User: What surface does the binder cover on this plant enzyme, 4-coumarate--CoA ligase?

Target: MASHGDIGYVDVDDEVFIVDRMKELIKYKGFQVAPAELEALLISHPSIVDAAVISQKDEVAGEVPIAFVVRSDLKLNEVVVKEFISKQVVYYKRLHKVYFVDVIPRSSAGKIIRKDLRARLANSIA

Starting binder: MSKKEKREKAVKRLKKVIKSIKKDPEKARKKYIATFFFIVGNGLLGNDKELLKLKKEVNELLKEQ

In silico complex, binder last:
Amino acid sequence: MASHGDIGYVDVDDEVFIVDRMKELIKYKGFQVAPAELEALLISHPSIVDAAVISQKDEVAGEVPIAFVVRSDLKLNEVVVKEFISKQVVYYKRLHKVYFVDVIPRSSAGKIIRKDLRARLANSIA
Amino acid sequence: MSKKEKREKAVKRLKKVIKSIKKDPEKARKKYIATFFFIVGNGLLGNDKELLKLKKEVNELLKEQ
């Protein structure tokens, strides 16, 4: 028996939105964190052109959310992005790291190619 | 709902956000974020020039508030 779920979001007008499958959820200390929620918040920032959120393994939390951000203003830094998110989410949805990149890899259909971001993360660890 | 229908819904909501920003910028911002959750969650943004243009317009208007 295969279980897969779409994530629903209800806004202030009681309109339900269905988003990606649960297999992309980040599991922070047993809490489920939707990358799409964090991505939408990031993209709503005037100085953020595009964004992607992926999981990174963490010995304490299990997984933590990592952001890749395309910025339009070079004054936008990691501290500012982290604070922008932290004011809008509960503690377990907070970003643990922000990387600034020139482009978010996307398929021809517009879907984020998370495999490419994971490879970039693996190569950049010093 | 088809990807075409999802895109049309997103465009309609962003235009509604634009019309409402000056009247109630806090509610408009919440609706904008919810609409982007829908857009991003359904993979609509990266290849759609109209959605990208509407995003830029909403961001400029909200920045002015």

Expert: It covers a target helix carrying Ala40, Ile43 and Ser44, and neighboring strands with Tyr9, Phe17 and the acidic Asp11 and Glu15. All structures, and all verdicts on binding, are computed rather than measured.

User: The first round puts tyrosine in place of the binder's Phe36, glutamine in place of Asn47 and phenylalanine in place of Asn59. What happens?

Expert: Phe36 rests on the target's Ala40 and Ile43, Asn47 hydrogen-bonds to its Ser108 backbone, and Asn59 touches its Pro46. The modelled interface deteriorates. No reliable pose emerges, and no single swap can be blamed.

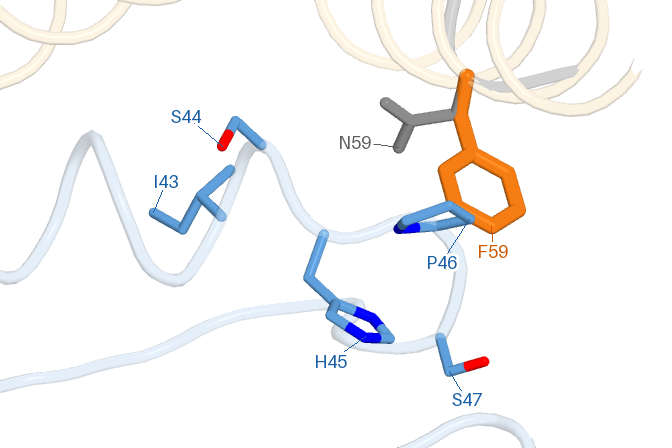
Phenylalanine (orange) in place of Asn59 (gray), overlaid near target Ser44 and Pro46 (blue). Here and below, any dashes link polar atoms that lie close in one sampled model; the discussion ignores those that don't recur across predictions.

User: And glycine in place of Phe36, alone?

Expert: That removes the ring covering target Ala40 and Ile43. Computed binding goes down. The pose is uncertain, but lost nonpolar contact is a plausible cause.

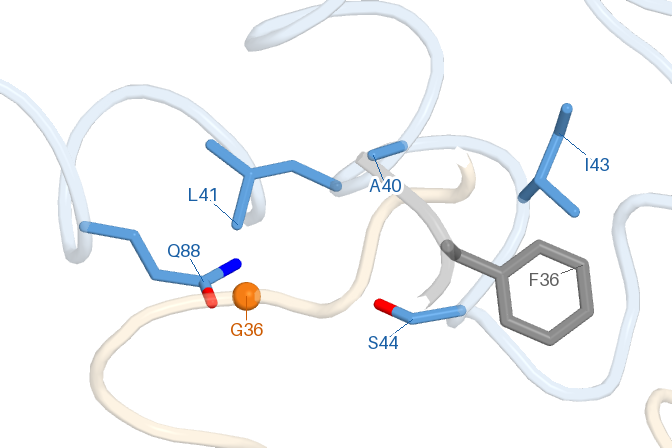
Glycine in place of Phe36, overlaid near target Ala40 and Ile43.

User: Methionine in place of Arg13, tryptophan in place of Phe37 and glutamate in place of Gly46?

Expert: Arg13 pairs with target Asp11 and Glu15, Phe37 nestles among Tyr9, Val19, Ala36 and Glu37, and Gly46 grazes Arg106. The combination is predicted to be harmful. With no dependable pose, lost charge pairing and crowding are only guesses.

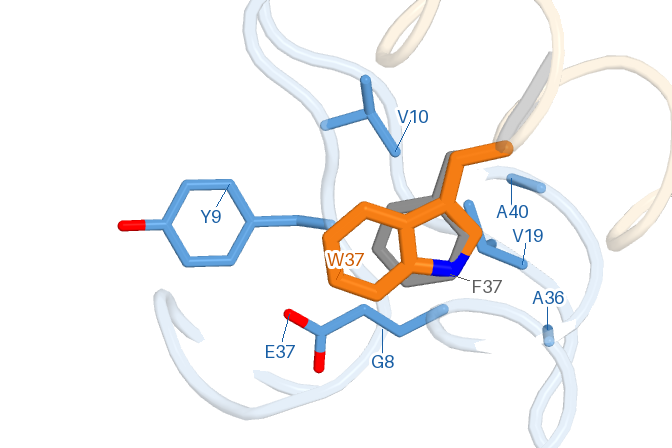
Tryptophan in place of Phe37, among target Tyr9, Val19 and Ala36.

User: Lysine in place of Arg13, tyrosine in place of Phe38 and leucine in place of Lys55?

Expert: Arg13 and Phe38 both touch target Phe17, while Lys55 hydrogen-bonds to the backbone of target Ile43 and Ile48. This scores below the start. Its placement is unclear, though leucine's side chain cannot make those bonds.

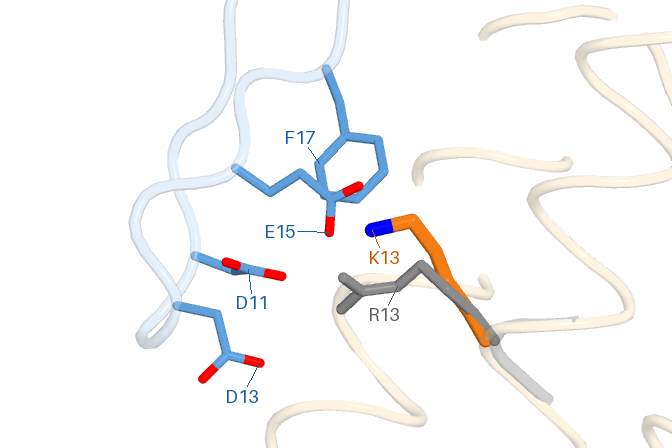
Lysine in place of Arg13, overlaid near target Asp11 and Glu15.

User: Methionine in place of Arg13, aspartate in place of Phe36 and valine in place of Leu45?

Expert: Arg13 holds the target's acidic pair, and Phe36 and Leu45 share its Ile43. Computed binding is about unchanged. The model cannot place this variant confidently, so the tie is unexplained, and the start remains the working design.

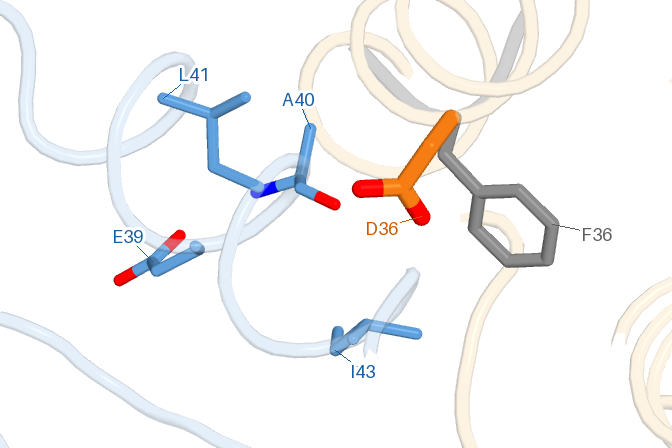
Aspartate in place of Phe36, overlaid near target Ala40 and Ile43.

User: Phenylalanine in place of Tyr32, arginine in place of Gly46 and glutamine in place of Asn47?

Expert: Tyr32 lies on target Ser44, Gly46 skims Arg106 and Gly110, and Asn47 bonds to Ser108. The modelled interface improves greatly, making this the working design. The pose shifts: Arg46 forms salt bridges with target Glu39 and Asp50 and bonds to the Ala51 backbone, despite the like-charged Arg106 nearby. Gln47 hydrogen-bonds to Asp50, and Phe32 stays on Ser44. Engaging those acids probably helps, though the swaps share the credit.

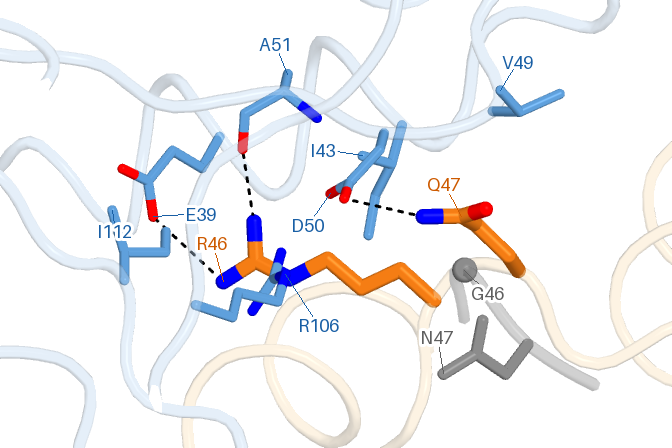
Arginine in place of Gly46 and glutamine in place of Asn47 near target Glu39 and Asp50, with the old binder overlaid on the new pose.

User: Lysine in place of Arg13, by itself?

Expert: Arg13 still bridges target Asp11 and Glu15. The variant is far less likely to bind, by the model, and has no trustworthy pose. The charge is the same, so arginine's reach and forked tip may matter.

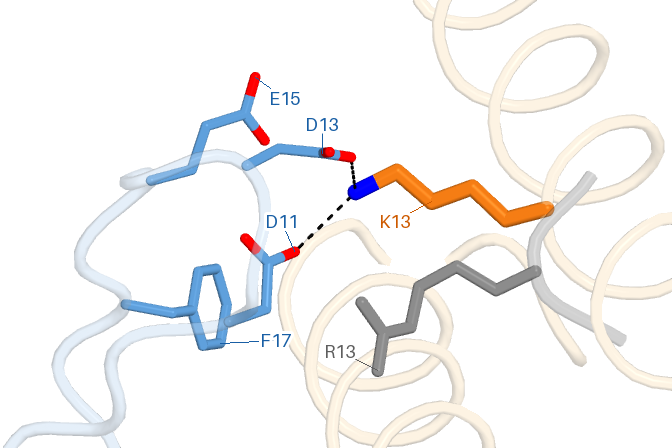
Lysine in place of Arg13, beside target Asp11 and Glu15.

User: Tyrosine in place of Phe36, with tryptophan in place of Lys55?

Expert: Phe36 covers target Ala40, Ile43 and Ser44, and Lys55 bonds to the backbone of Ile43, His45 and Ile48. Computed binding drops sharply. The pose is unresolved, but tryptophan probably cannot mimic an amine reaching several carbonyls.

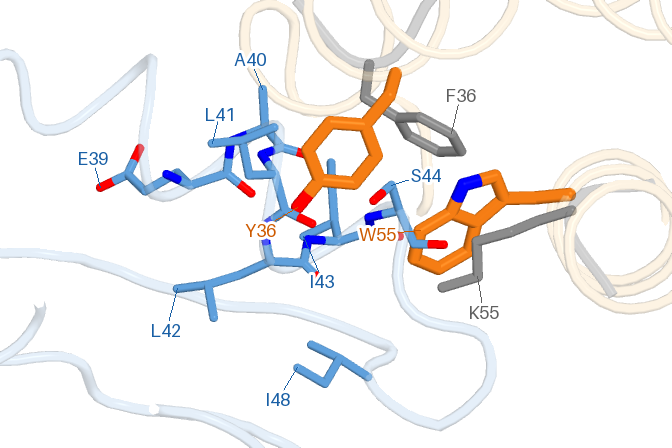
Tyrosine in place of Phe36 and tryptophan in place of Lys55, overlaid near target Ile43 and Ile48.

User: Proline in place of Lys31, tyrosine in place of Phe38 and asparagine in place of Gln47?

Expert: These residues meet target Asp13, Phe17 and Asp50, respectively. The result scores far below the working design, with no settled pose. Proline cannot form Lys31's salt bridge and may distort the helix.

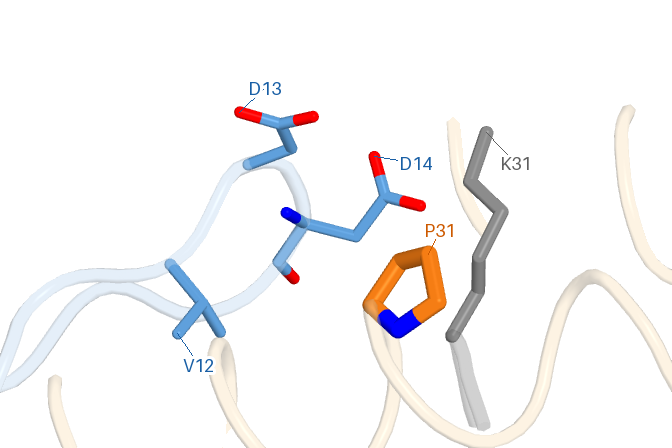
Proline in place of Lys31, near target Val12 and Asp13.

User: Leucine in place of Lys30 and valine in place of Phe37?

Expert: Lys30 leans on target Val12, and Phe37 contacts Tyr9, Val19, Glu37 and Ala40. The pair is predicted to be very harmful. No firm pose results, but valine may be too short to fill the ring's space.

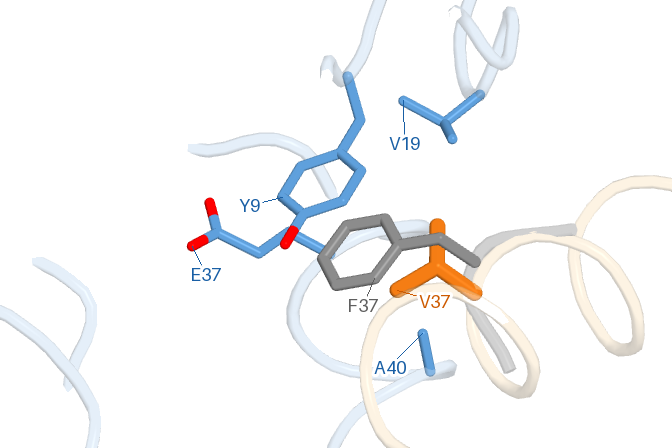
Valine in place of Phe37, overlaid near target Tyr9 and Val19.

User: Lysine in place of Arg13, glutamate in place of Lys31 and methionine in place of Phe36?

Expert: The first two pair with the target's Asp11, Glu15 and Asp13, and Phe36 sits on its helix. The modelled interface deteriorates badly. Lys13 reaches Asp11 and Asp13 but misses Glu15, Glu31 finds no lasting partner, and Met36 touches Ile43 and Ser44. Disrupted charge pairing could explain it, given round seven.

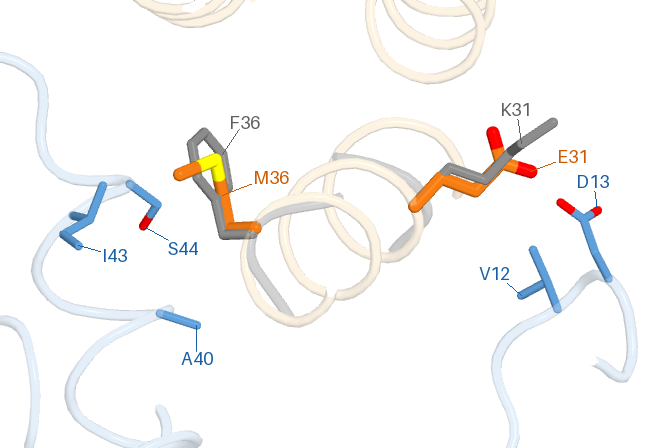
Methionine in place of Phe36 and glutamate in place of Lys31, near target Ile43 and Asp13.

User: Arginine in place of Lys9 and leucine in place of Phe37?

Expert: Lys9 now pairs with target Glu15, while Phe37 sits against Tyr9 and Val19. Computed binding falls steeply, leaving the pose in doubt. Leucine may fit less well than a flat ring, though its effect is not isolated.

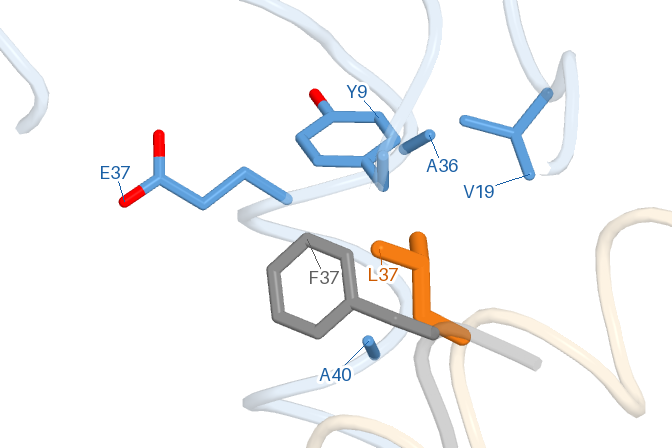
Leucine in place of Phe37, among target Tyr9, Val19 and Ala40.

User: Isoleucine in place of Lys9?

Expert: That gives up the salt bridge to target Glu15. It scores above the working design and replaces it. Ile9 makes no consistent target contact, so the bridge looks dispensable, but the contacts do not explain the gain.

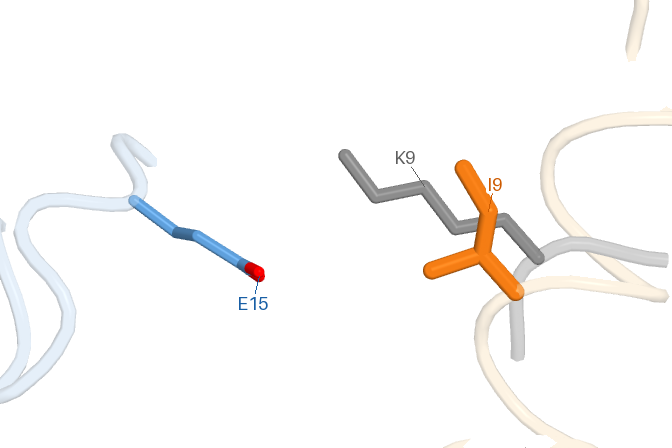
Isoleucine in place of Lys9, near target Glu15.

User: Glutamine in place of Gly41?

Expert: Gly41 only brushes target Ile18. By the model, binding becomes much less likely. Gln41 grazes target Val19, Ala36 and Lys111, while the binder's Arg46 loses its links to Glu39 and Ala51. The added bulk may nudge the following loop out of position.

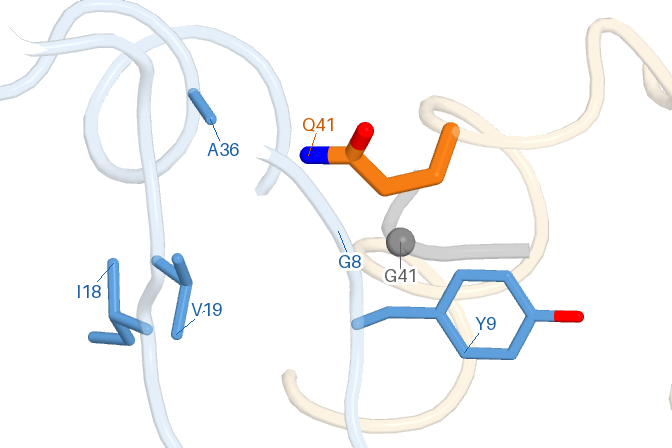
Glutamine in place of Gly41, near target Ile18, Val19 and Ala36.

User: Lysine in place of Arg46 and histidine in place of Lys55?

Expert: Arg46 grips target Glu39 and Asp50, and Lys55 holds the backbone at the target helix's end. Computed binding goes far down. In a different pose, Lys46 has no stable partner and His55 meets target Glu37 and Leu41. Losing both anchors probably lets the binder slip.

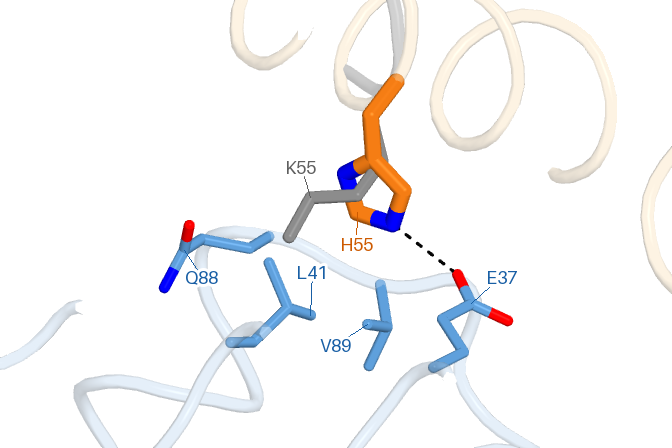
Histidine in place of Lys55 near target Glu37 and Leu41, with the old binder overlaid on the new pose.

User: Glycine in place of Ala34 and methionine in place of Phe36?

Expert: Ala34 touches target Asp11, and Phe36 spans Ala40, Ile43 and Ser44. The pair is predicted to be helpful and is kept. Met36 retains all those partners, Gly34 lightly touches Tyr9, Asp11 and Phe17, and the binder's Ile39 and Val40 gain contact with Ile43, although Arg46 loses Glu39. A smaller residue and a flexible one may let the helix settle differently.

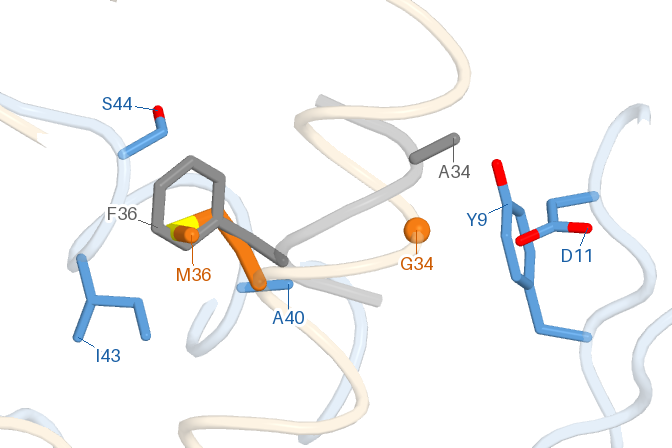
Methionine in place of Phe36 and glycine in place of Ala34, near target Ile43 and Asp11.

User: Which design comes out best?

Expert: That one, which scores far above the start and has a confidently predicted interface: MSKKEKREIAVKRLKKVIKSIKKDPEKARKKFIGTMFFIVGNGLLRQDKELLKLKKEVNELLKEQ

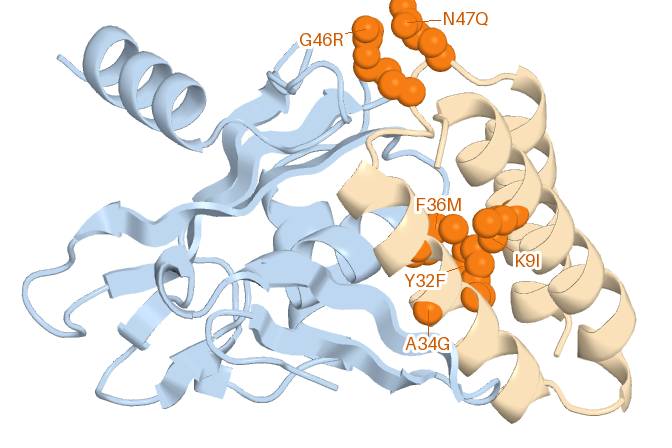
The final complex, target pale blue and binder pale orange, with changed side chains as orange spheres.

User: So what does this target want?

Expert: The predictions favor a nonpolar center: binder Phe37 against target Tyr9 and Val19, Phe38 on Phe17, and Met36, Ile39, Val40 and Leu45 around Ile43. At the edges they favor positive side chains, with Arg13 on target Asp11 and Glu15, Lys31 on Asp13, and Lys55 at the helix-end backbone. Arginine is favored at binder position 46 too, though in the final model it lies on target Val49 and Val103 without its earlier salt bridges.

The clearest things to avoid are lysine at binder position 13 and glutamine's bulk at 41. Replacing Phe37, Phe38, Lys31 or Lys55 also looks unfavorable, but that evidence comes only from combined swaps.